Designing a nanobody against an AraC family regulator

The target is an AraC family transcriptional regulator from Paenibacillaceae, possibly a single domain of it. The binding site spans helices and loops and mixes hydrophobic, polar and charged side chains.

Target sequence: MAFFQDFLTQSAALFQHKKAESDHITSFVFDYVNRHFGSDLSLDIVSAKLNITGAYLSTYFKEKTGTTFTDYINSVRMSKAMELLKDTDLKIQDIAQLVGYYNVASFNRVFKKHSGLTPSEFRRTGSSTD

Starting nanobody: QVQLQESGGGVVGPGGSLRLACAFSGRISSILQLAWFRQTPGEERDFVAAIQFASGGTSYGDFVEGRFTITRDNAKNTVNLQMNFLKPEDTADYYCAALAYTSRGILSLYWGQGTQVTVSS

Predicted starting complex, target first:
């Protein structure tokens, strides 16, 4: 429970930061990642959309938001995976595909790192309310 | 609000081909991905293919093995599944799905009614 509340607090803080600033770069990244979390979201791809370098995007985003570009992407993908785990009967490997991970092993490692639970353990916490 | 309607199912011999279509309507601007799943009686739905709504990027379930192709027709608001080299184990109900945000910003998965594909030996 503490992992989930802390995760939600971080996500809310990033969202409020975006709303509080008229910053073009961070606003673009927030909107783009939330609309494209299932797609390839490398620094190279996203920075090209902004007509800036990946190095500049990486530094700028960290300075403005307090989190790395990669960590932000993973946090969004994990949030979407958690929604799908609770709200659907989809297989774990299929959820991983939908949220942008090529293989379930990578998804499981990132999920456990961010939530403290495996995807299966997380889903069971929802099922215990039966 | 996203509505989905599948068509193109039917009966075909092994090695044959079918083309499934899914018409999507409603809050189309909220769609993030369109997908096909399949289900045999008594089993869970299996992922077949997905296409990203904005980028057009595609992904496929391992069992597809290059035999199926998902495409989108923007003029007709359809997503299609071309299925080639069909095998008896491809027999299933095929469902179109849309991953989309609701008006309140909640991620939701919308389902069509399904279309039956039968590969008879």
């Amino acid at each position: 429970m503490a992992f989930f509340q802390d995760f939600l607090t971080q996500s809310a803080a990033l969202f409020q930061h975006k709303k509080a600033e008229s910053d073009h770069i961070t606003s673009f990244v927030f909107d783009y990642v939330n609309r494209h979390f299932g797609s390839d979201l490398s620094l190279d791809i996203v920075s090209a959309k902004l007509n800036i370098t990946g190095a500049y995007l990486s530094t700028y985003f960290k300075e403005k938001t307090g989190t790395t570009f990669t960590d932000y992407i993973n946090s969004v993908r994990m949030s979407k995976a958690m929604e799908l785990l609770k709200d659907t009967d989809l297989k774990i490997q299929d959820i991983a595909q939908l949220v942008g991970y090529y293989n379930v092993a990578s998804f499981n490692r990132v999920f456990k790192k961010h939530s403290g639970l495996t995807p299966s353990e997380f889903r069971r916490t929802g099922s215990s309310t039966d | 609000q996203v509505q989905l309607q599948e068509s193109g199912g039917g009966v075909v011999g092994p090695g044959g081909s079918l083309r499934l279509a899914c018409a999507f309507s409603g809050r189309i601007s909220s769609i993030l991905q369109l997908a096909w799943f399949r289900q045999t009686p008594g089993e869970e739905r299996d992922f077949v293919a997905a296409i990203q709504f904005a980028s057009g990027g595609t992904s496929y379930g391992d069992f597809v093995e290059g035999r199926f192709t998902i495409t989108r027709d923007n003029a007709k608001n359809t997503v299609n599944l071309q299925m080639n080299f069909l095998k008896p184990e491809d027999t299933a109900d095929y469902y179109c799905a849309a991953l989309a945000y609701t008006s309140r910003g909640i991620l939701s998965l919308y389902w069509g009614q399904g279309t039956q594909v039968t590969v008879s030996s």

Numbering runs sequentially along each chain rather than following an antibody scheme. Substitutions are always in the binder, and each trial modifies the best design so far, called the parent. All structures and binding outcomes here are computed, not measured.

Problem 1. In the binder, CDR2 Ser59 grazes target Gln97, and CDR3 Leu109 rests on target Thr88 and Leu90. What would you expect from Ser59Ala with Leu109Pro?

Solution. Expect much weaker predicted binding. No reliable binding arrangement emerges. Proline may distort CDR3 and remove hydrophobic packing, though either substitution could be responsible.

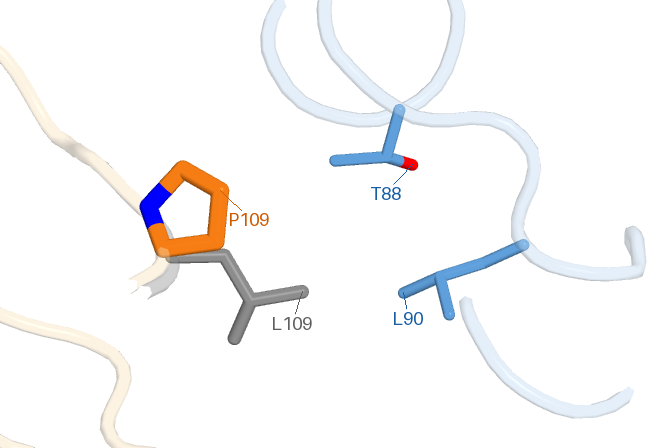
Leu109Pro is overlaid on the parent's pose near target Thr88 and Leu90, with the old side chain gray, the new one orange and target residues blue. Here and below, any dashes link polar atoms that lie close in one sampled model; the text follows the consensus of the predictions, so the two can differ.

Problem 2. The binder's CDR2 Ser55 brushes target Ser39, while its Leu109 lies against target Thr88 and Leu90. Does Ser55Thr with Leu109Met undermine the parent?

Solution. Yes, predicted binding falls sharply. The model cannot place the binder with confidence. Flexible methionine may fit less well than branched leucine, but its effect is not isolated.

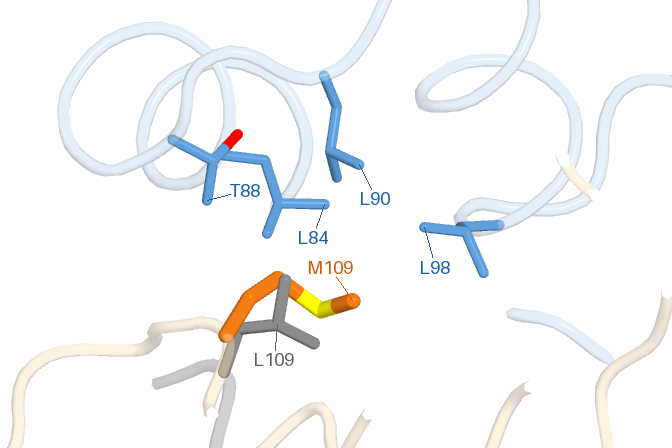
Leu109Met is shown with target Leu84, Thr88, Leu90 and Leu98.

Problem 3. The binder's CDR1 Gln33 hydrogen-bonds to the target's Leu98 backbone, and its CDR3 Tyr101 to the target's Asn34 backbone and Lys80. Binder Ser55 skims target Ser39. Does the Gln33His, Ser55Gly, Tyr101Gly variant bind less well?

Solution. Yes, far less well in the prediction. Its placement is uncertain. Removing hydrogen-bonding partners while loosening loops with glycine could explain this.

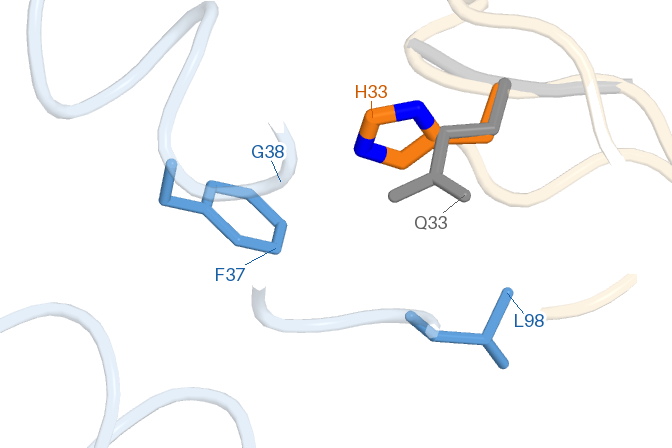
Gln33His is overlaid on the parent's pose near target Phe37, Gly38 and Leu98.

Problem 4. The binder's CDR1 Leu32 contacts target Arg35 and Phe37, and its CDR2 Ala54 grazes target His36. Its CDR3 Leu107 nestles against target Phe37, Lys80 and Leu84, with a backbone hydrogen bond to target Glu83. Do Leu32Val, Ala54Gly and Leu107Lys render the binder less effective?

Solution. Yes, it is modelled as much less effective. No convincing complex forms. Lysine brings charge to a largely hydrophobic patch and valine shortens a packing side chain, so both are suspects.

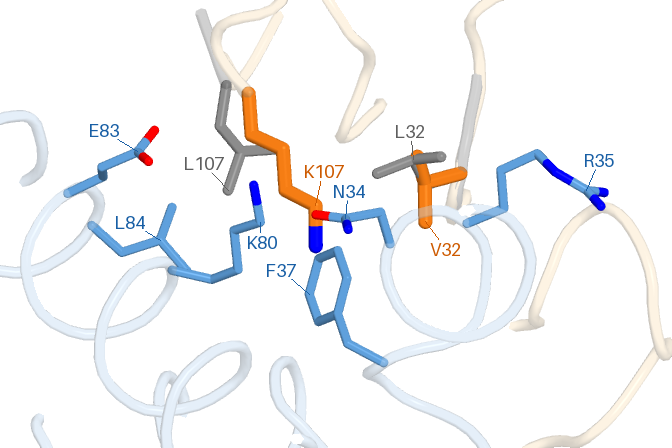
Leu107Lys and Leu32Val are overlaid on the parent's pose near target Arg35, Phe37, Lys80 and Leu84.

Problem 5. Say we engineer Tyr101Asn and Leu109Phe, replacing the binder's link to target Asn34 and Lys80 and its packing against target Thr88 and Leu90. Gain, loss or no real change?

Solution. A large predicted loss. The binder finds no dependable position. Asparagine may be too short, or phenylalanine too bulky. The parent is still the starting design.

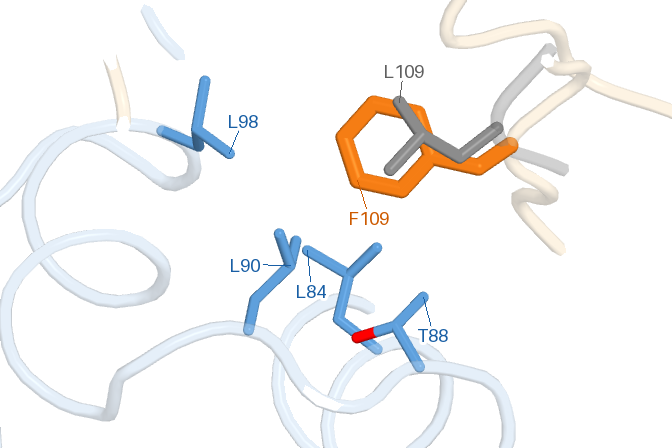
Leu109Phe is shown with target Leu84, Thr88, Leu90 and Leu98.

Problem 6. The binder's CDR3 Ile106 only grazes target Glu83. Give a verdict on Ile106Arg: tighter, looser or the same?

Solution. Much tighter, by prediction. Arginine forms a salt bridge with target Asp87, while binder Ala54 settles against target His36 and binder Tyr101 against target Lys80. The long, positive side chain probably reaches a charge that isoleucine cannot use. This variant becomes the parent.

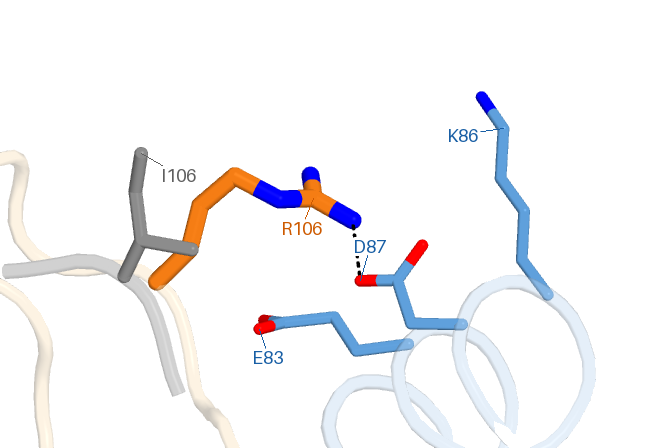
Ile106Arg is shown with target Glu83, Lys86 and Asp87.

Problem 7. The binder's CDR2 Gln52 lies against target Gly38 and Ser39, hydrogen-bonding to the latter. What would you expect from Gln52Ser?

Solution. Expect weaker binding from the model. Serine makes only glancing contact with target His36 and Ser39. It is polar, but apparently too short to keep the hydrogen bond.

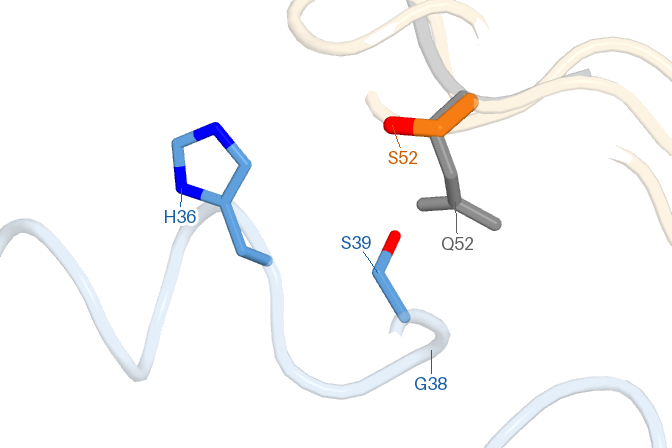
Gln52Ser is shown with target His36, Gly38 and Ser39.

Problem 8. Does Gln52Ile, at the same binder position facing target Gly38 and Ser39, undermine the parent?

Solution. Yes, predicted binding drops steeply. Isoleucine scarcely meets either residue. Its side chain cannot hydrogen-bond, which likely makes it a poor match for this polar loop.

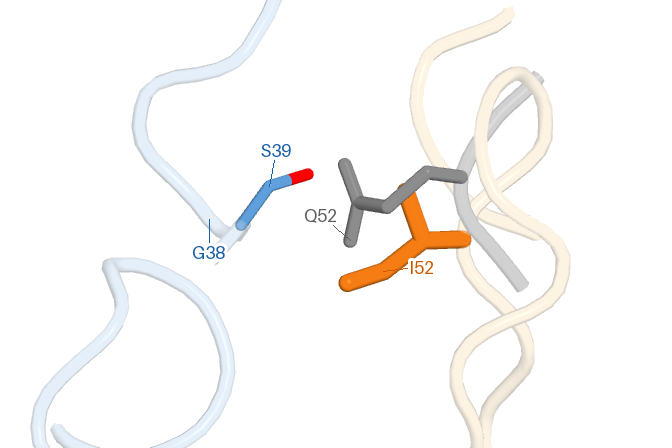
Gln52Ile is shown with target Gly38 and Ser39.

Problem 9. Binder Ala54 rests on target His36, while CDR3 Arg104 has no lasting target contact. Does the Ala54Glu, Arg104Ser variant bind less well?

Solution. No, it is predicted to bind better. Glutamate forms a salt bridge with target Arg35 and a hydrogen bond to target His36, while serine makes no consistent contact. The new bonds plausibly help, but credit cannot be divided. Both substitutions carry forward.

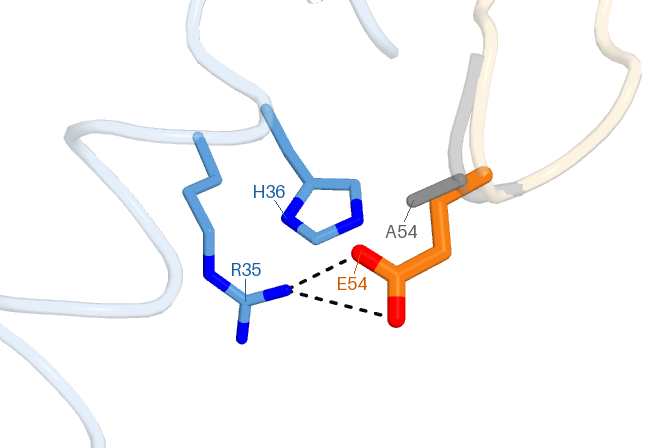
Ala54Glu is shown with target Arg35 and His36.

Problem 10. Binder Gln52 bonds to target Ser39, binder Glu54 to target Arg35 and His36, and binder Arg106 to target Asp87. Do Gln52Tyr, Glu54His and Arg106Lys render the binder less effective?

Solution. Yes, far less effective in the model. Tyrosine hydrogen-bonds to the target backbone at Gly38 and Ser39, and lysine keeps the salt bridge. However, histidine only brushes target His36, and binder Tyr101 stops packing against target Asn34 and Lys80. The combination may shift the binder's seating.

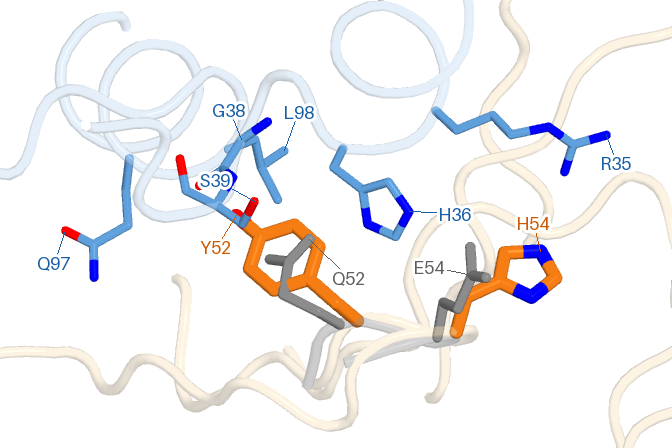
Gln52Tyr and Glu54His are shown with target Arg35, His36, Gly38 and Ser39.

Problem 11. Say we engineer Glu54Asp, shortening the binder's partner for target Arg35 and His36. Gain, loss or no real change?

Solution. No real predicted change. Aspartate keeps the salt bridge and leans on target His36 without the hydrogen bond, while binder Ile31 gains a backbone hydrogen bond to target Arg35. Either acid seems to fit, and the parent keeps glutamate.

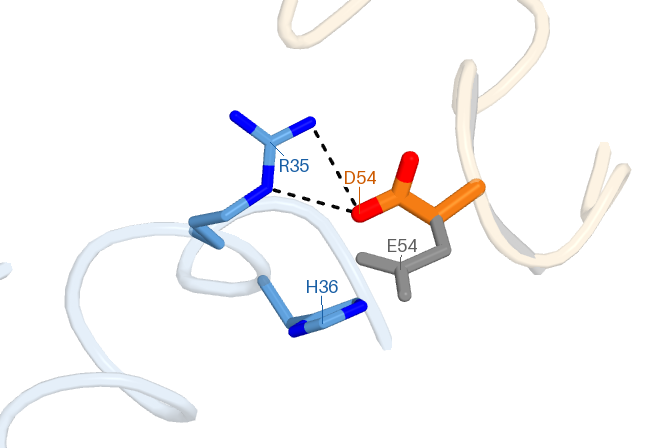
Glu54Asp is shown with target Arg35 and His36.

Problem 12. Binder Gln52 contacts target Gly38 and Ser39, binder Ser55 skims target Ser39, and CDR3 Ser108 has no stable contact. Give a verdict on Gln52Asp, Ser55Leu and Ser108Lys together.

Solution. Tighter, as computed. Aspartate hydrogen-bonds to target His36 and Ser39, leucine rests on target His36, and lysine finds no regular partner. A better grip on this loop may explain the gain, though no substitution is isolated. All three enter the parent.

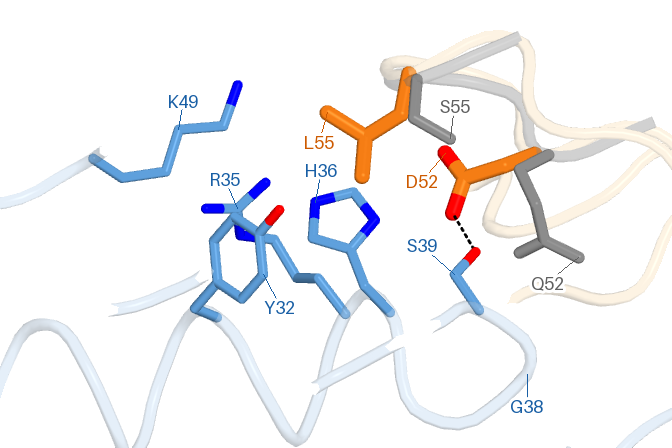
Gln52Asp and Ser55Leu are shown with target His36, Gly38 and Ser39.

Problem 13. Binder Leu55 now lies against target His36. What would you expect from Leu55Asn?

Solution. Expect roughly unchanged predicted binding. Asparagine hydrogen-bonds to target His36, apparently a fair exchange for the packing. The parent keeps leucine.

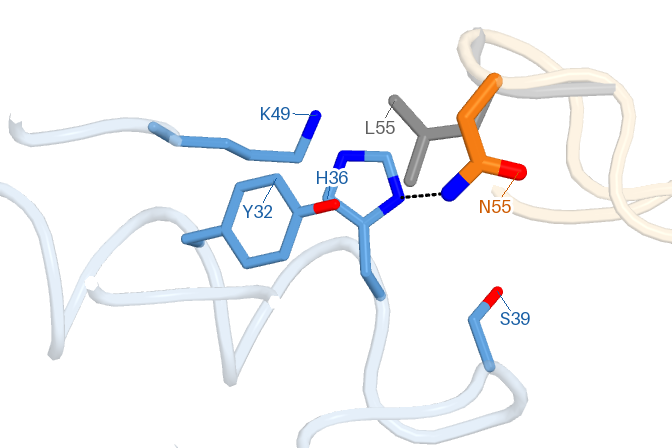
Leu55Asn is shown with target Tyr32, His36, Ser39 and Lys49.

Problem 14. Does Leu55Thr, replacing that same binder contact with target His36, undermine the parent?

Solution. No, it keeps pace in the prediction. Threonine only grazes target Tyr32 and His36, suggesting that close contact here is optional. The parent stands.

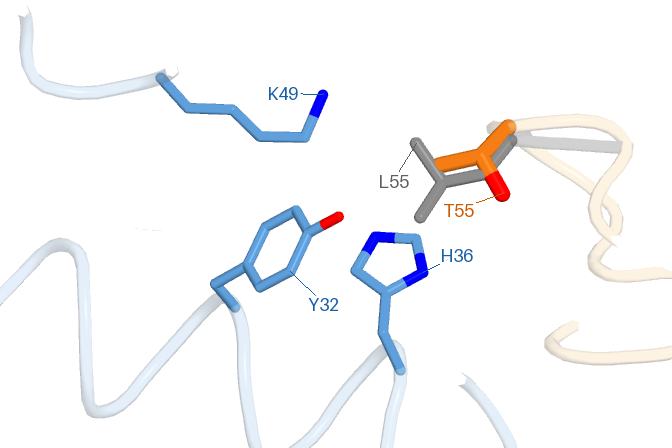
Leu55Thr is shown with target Tyr32, His36 and Lys49.

Problem 15. Binder Glu54 engages target Arg35 and His36, and binder Leu107 sits among target Phe37, Lys80 and Leu84. Does the Glu54Lys, Leu107Ile variant bind less well?

Solution. No, it is modelled to bind about as well. Lysine loses the salt bridge and merely brushes target His36. Isoleucine preserves leucine's contacts, and both it and binder Arg106 now press against target Glu83. Either that compensates or the salt bridge is dispensable. Neither substitution is kept.

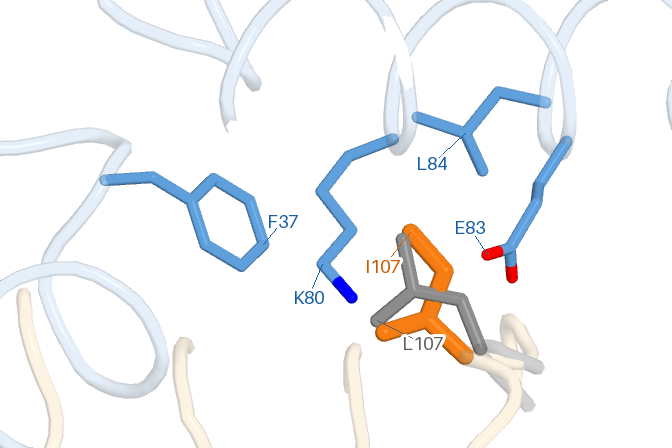
Leu107Ile is shown with target Phe37, Lys80, Glu83 and Leu84.

Problem 16. The binder's CDR3 Leu99 rests on target Phe37. Does Leu99Arg render the binder less effective?

Solution. Yes, predicted binding is far weaker. No trustworthy complex emerges. This lone substitution probably forces a charge into the hydrophobic center of the interface.

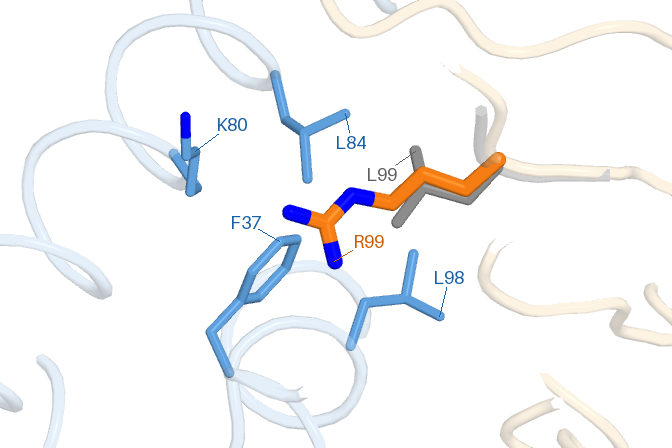
Leu99Arg is overlaid on the parent's pose near target Phe37, Lys80, Leu84 and Leu98.

Problem 17. Say we engineer Leu107Ile and Leu109Ile, where the first binder leucine contacts target Phe37, Lys80 and Leu84, and the second target Thr88 and Leu90. Gain, loss or no real change?

Solution. No real change is predicted. Binder Ile107 retains its contacts and, with binder Arg106, adds packing against target Glu83. Binder Ile109 moves to target Leu84. Branched hydrophobic side chains seem to suit both places. The parent stays.

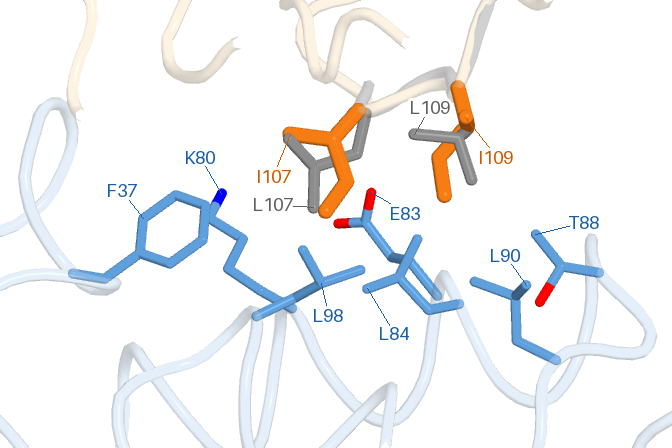
Leu107Ile and Leu109Ile are shown with target Phe37, Glu83, Leu84, Thr88 and Leu90.

Problem 18. Binder Asp52 hydrogen-bonds to target His36 and Ser39, and binder Leu107 lies against target Phe37, Lys80 and Leu84. Give a verdict on Asp52Ser with Leu107Asp.

Solution. Much looser, by prediction. Serine loses those hydrogen bonds. Aspartate gains a salt bridge with target Lys80 but abandons target Phe37 and Leu84 and sits near the like-charged target Glu83. Binder Arg106 adds packing on that glutamate, but binder Tyr101 loses its hydrogen bonds to target Asn34 and Lys80. The losses evidently outweigh the new contacts.

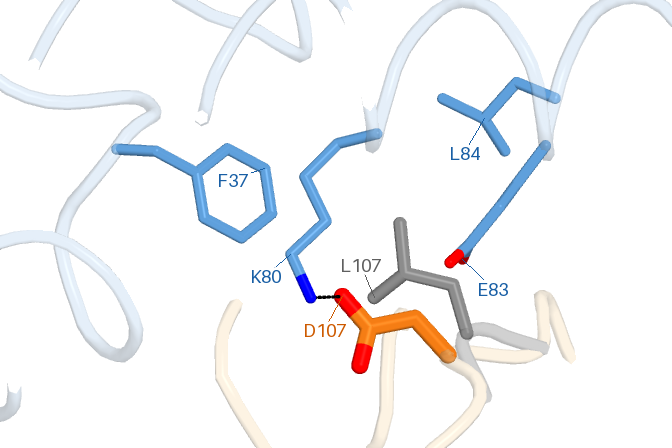
Leu107Asp is shown with target Phe37, Lys80, Glu83 and Leu84.

The best design comes from trial 12 and carries Gln52Asp, Ala54Glu, Ser55Leu, Arg104Ser, Ile106Arg and Ser108Lys. Its interface is confidently modelled, and its predicted binding is far better than the starting design's.

Final sequence: QVQLQESGGGVVGPGGSLRLACAFSGRISSILQLAWFRQTPGEERDFVAAIDFELGGTSYGDFVEGRFTITRDNAKNTVNLQMNFLKPEDTADYYCAALAYTSSGRLKLYWGQGTQVTVSS

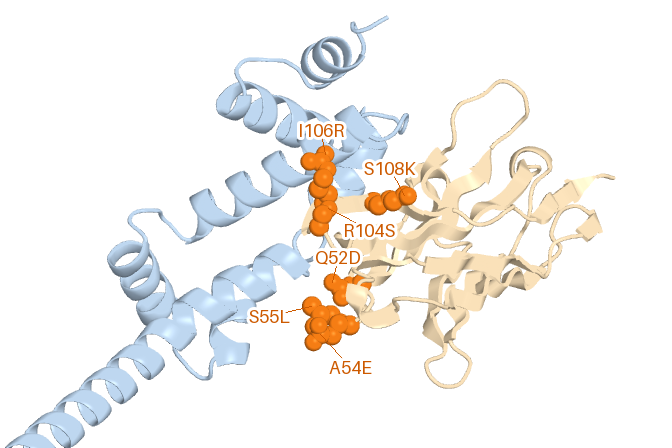
The final complex shows the target in pale blue and the binder in pale orange, with side chains that differ from the start as orange spheres.

Against this target, the predictions favor a hydrophobic center bordered by polar contacts. Binder Leu32, Leu99 and Leu107 surround target Phe37, while binder Leu109 and framework Phe37 and Trp111 cover target Leu90. Isoleucine is tolerated at binder positions 107 and 109. Binder Gln33 and Tyr101 supply hydrogen bonds, although neither is tested alone. Framework Asp46 and Phe47, never varied, engage target Lys91 and Asp94, respectively.

The clearest predicted gain comes from arginine at binder position 106, reaching target Asp87. Position 52 favors aspartate or glutamine bonding to target Ser39. An acid at position 54 pairs with target Arg35 but may not be essential, and position 55 is permissive. The predictions argue against arginine at binder position 99 and serine or isoleucine at 52. With less certainty, since other substitutions accompany them, they also disfavor charge at 107, proline, methionine or phenylalanine at 109, and small replacements for Tyr101.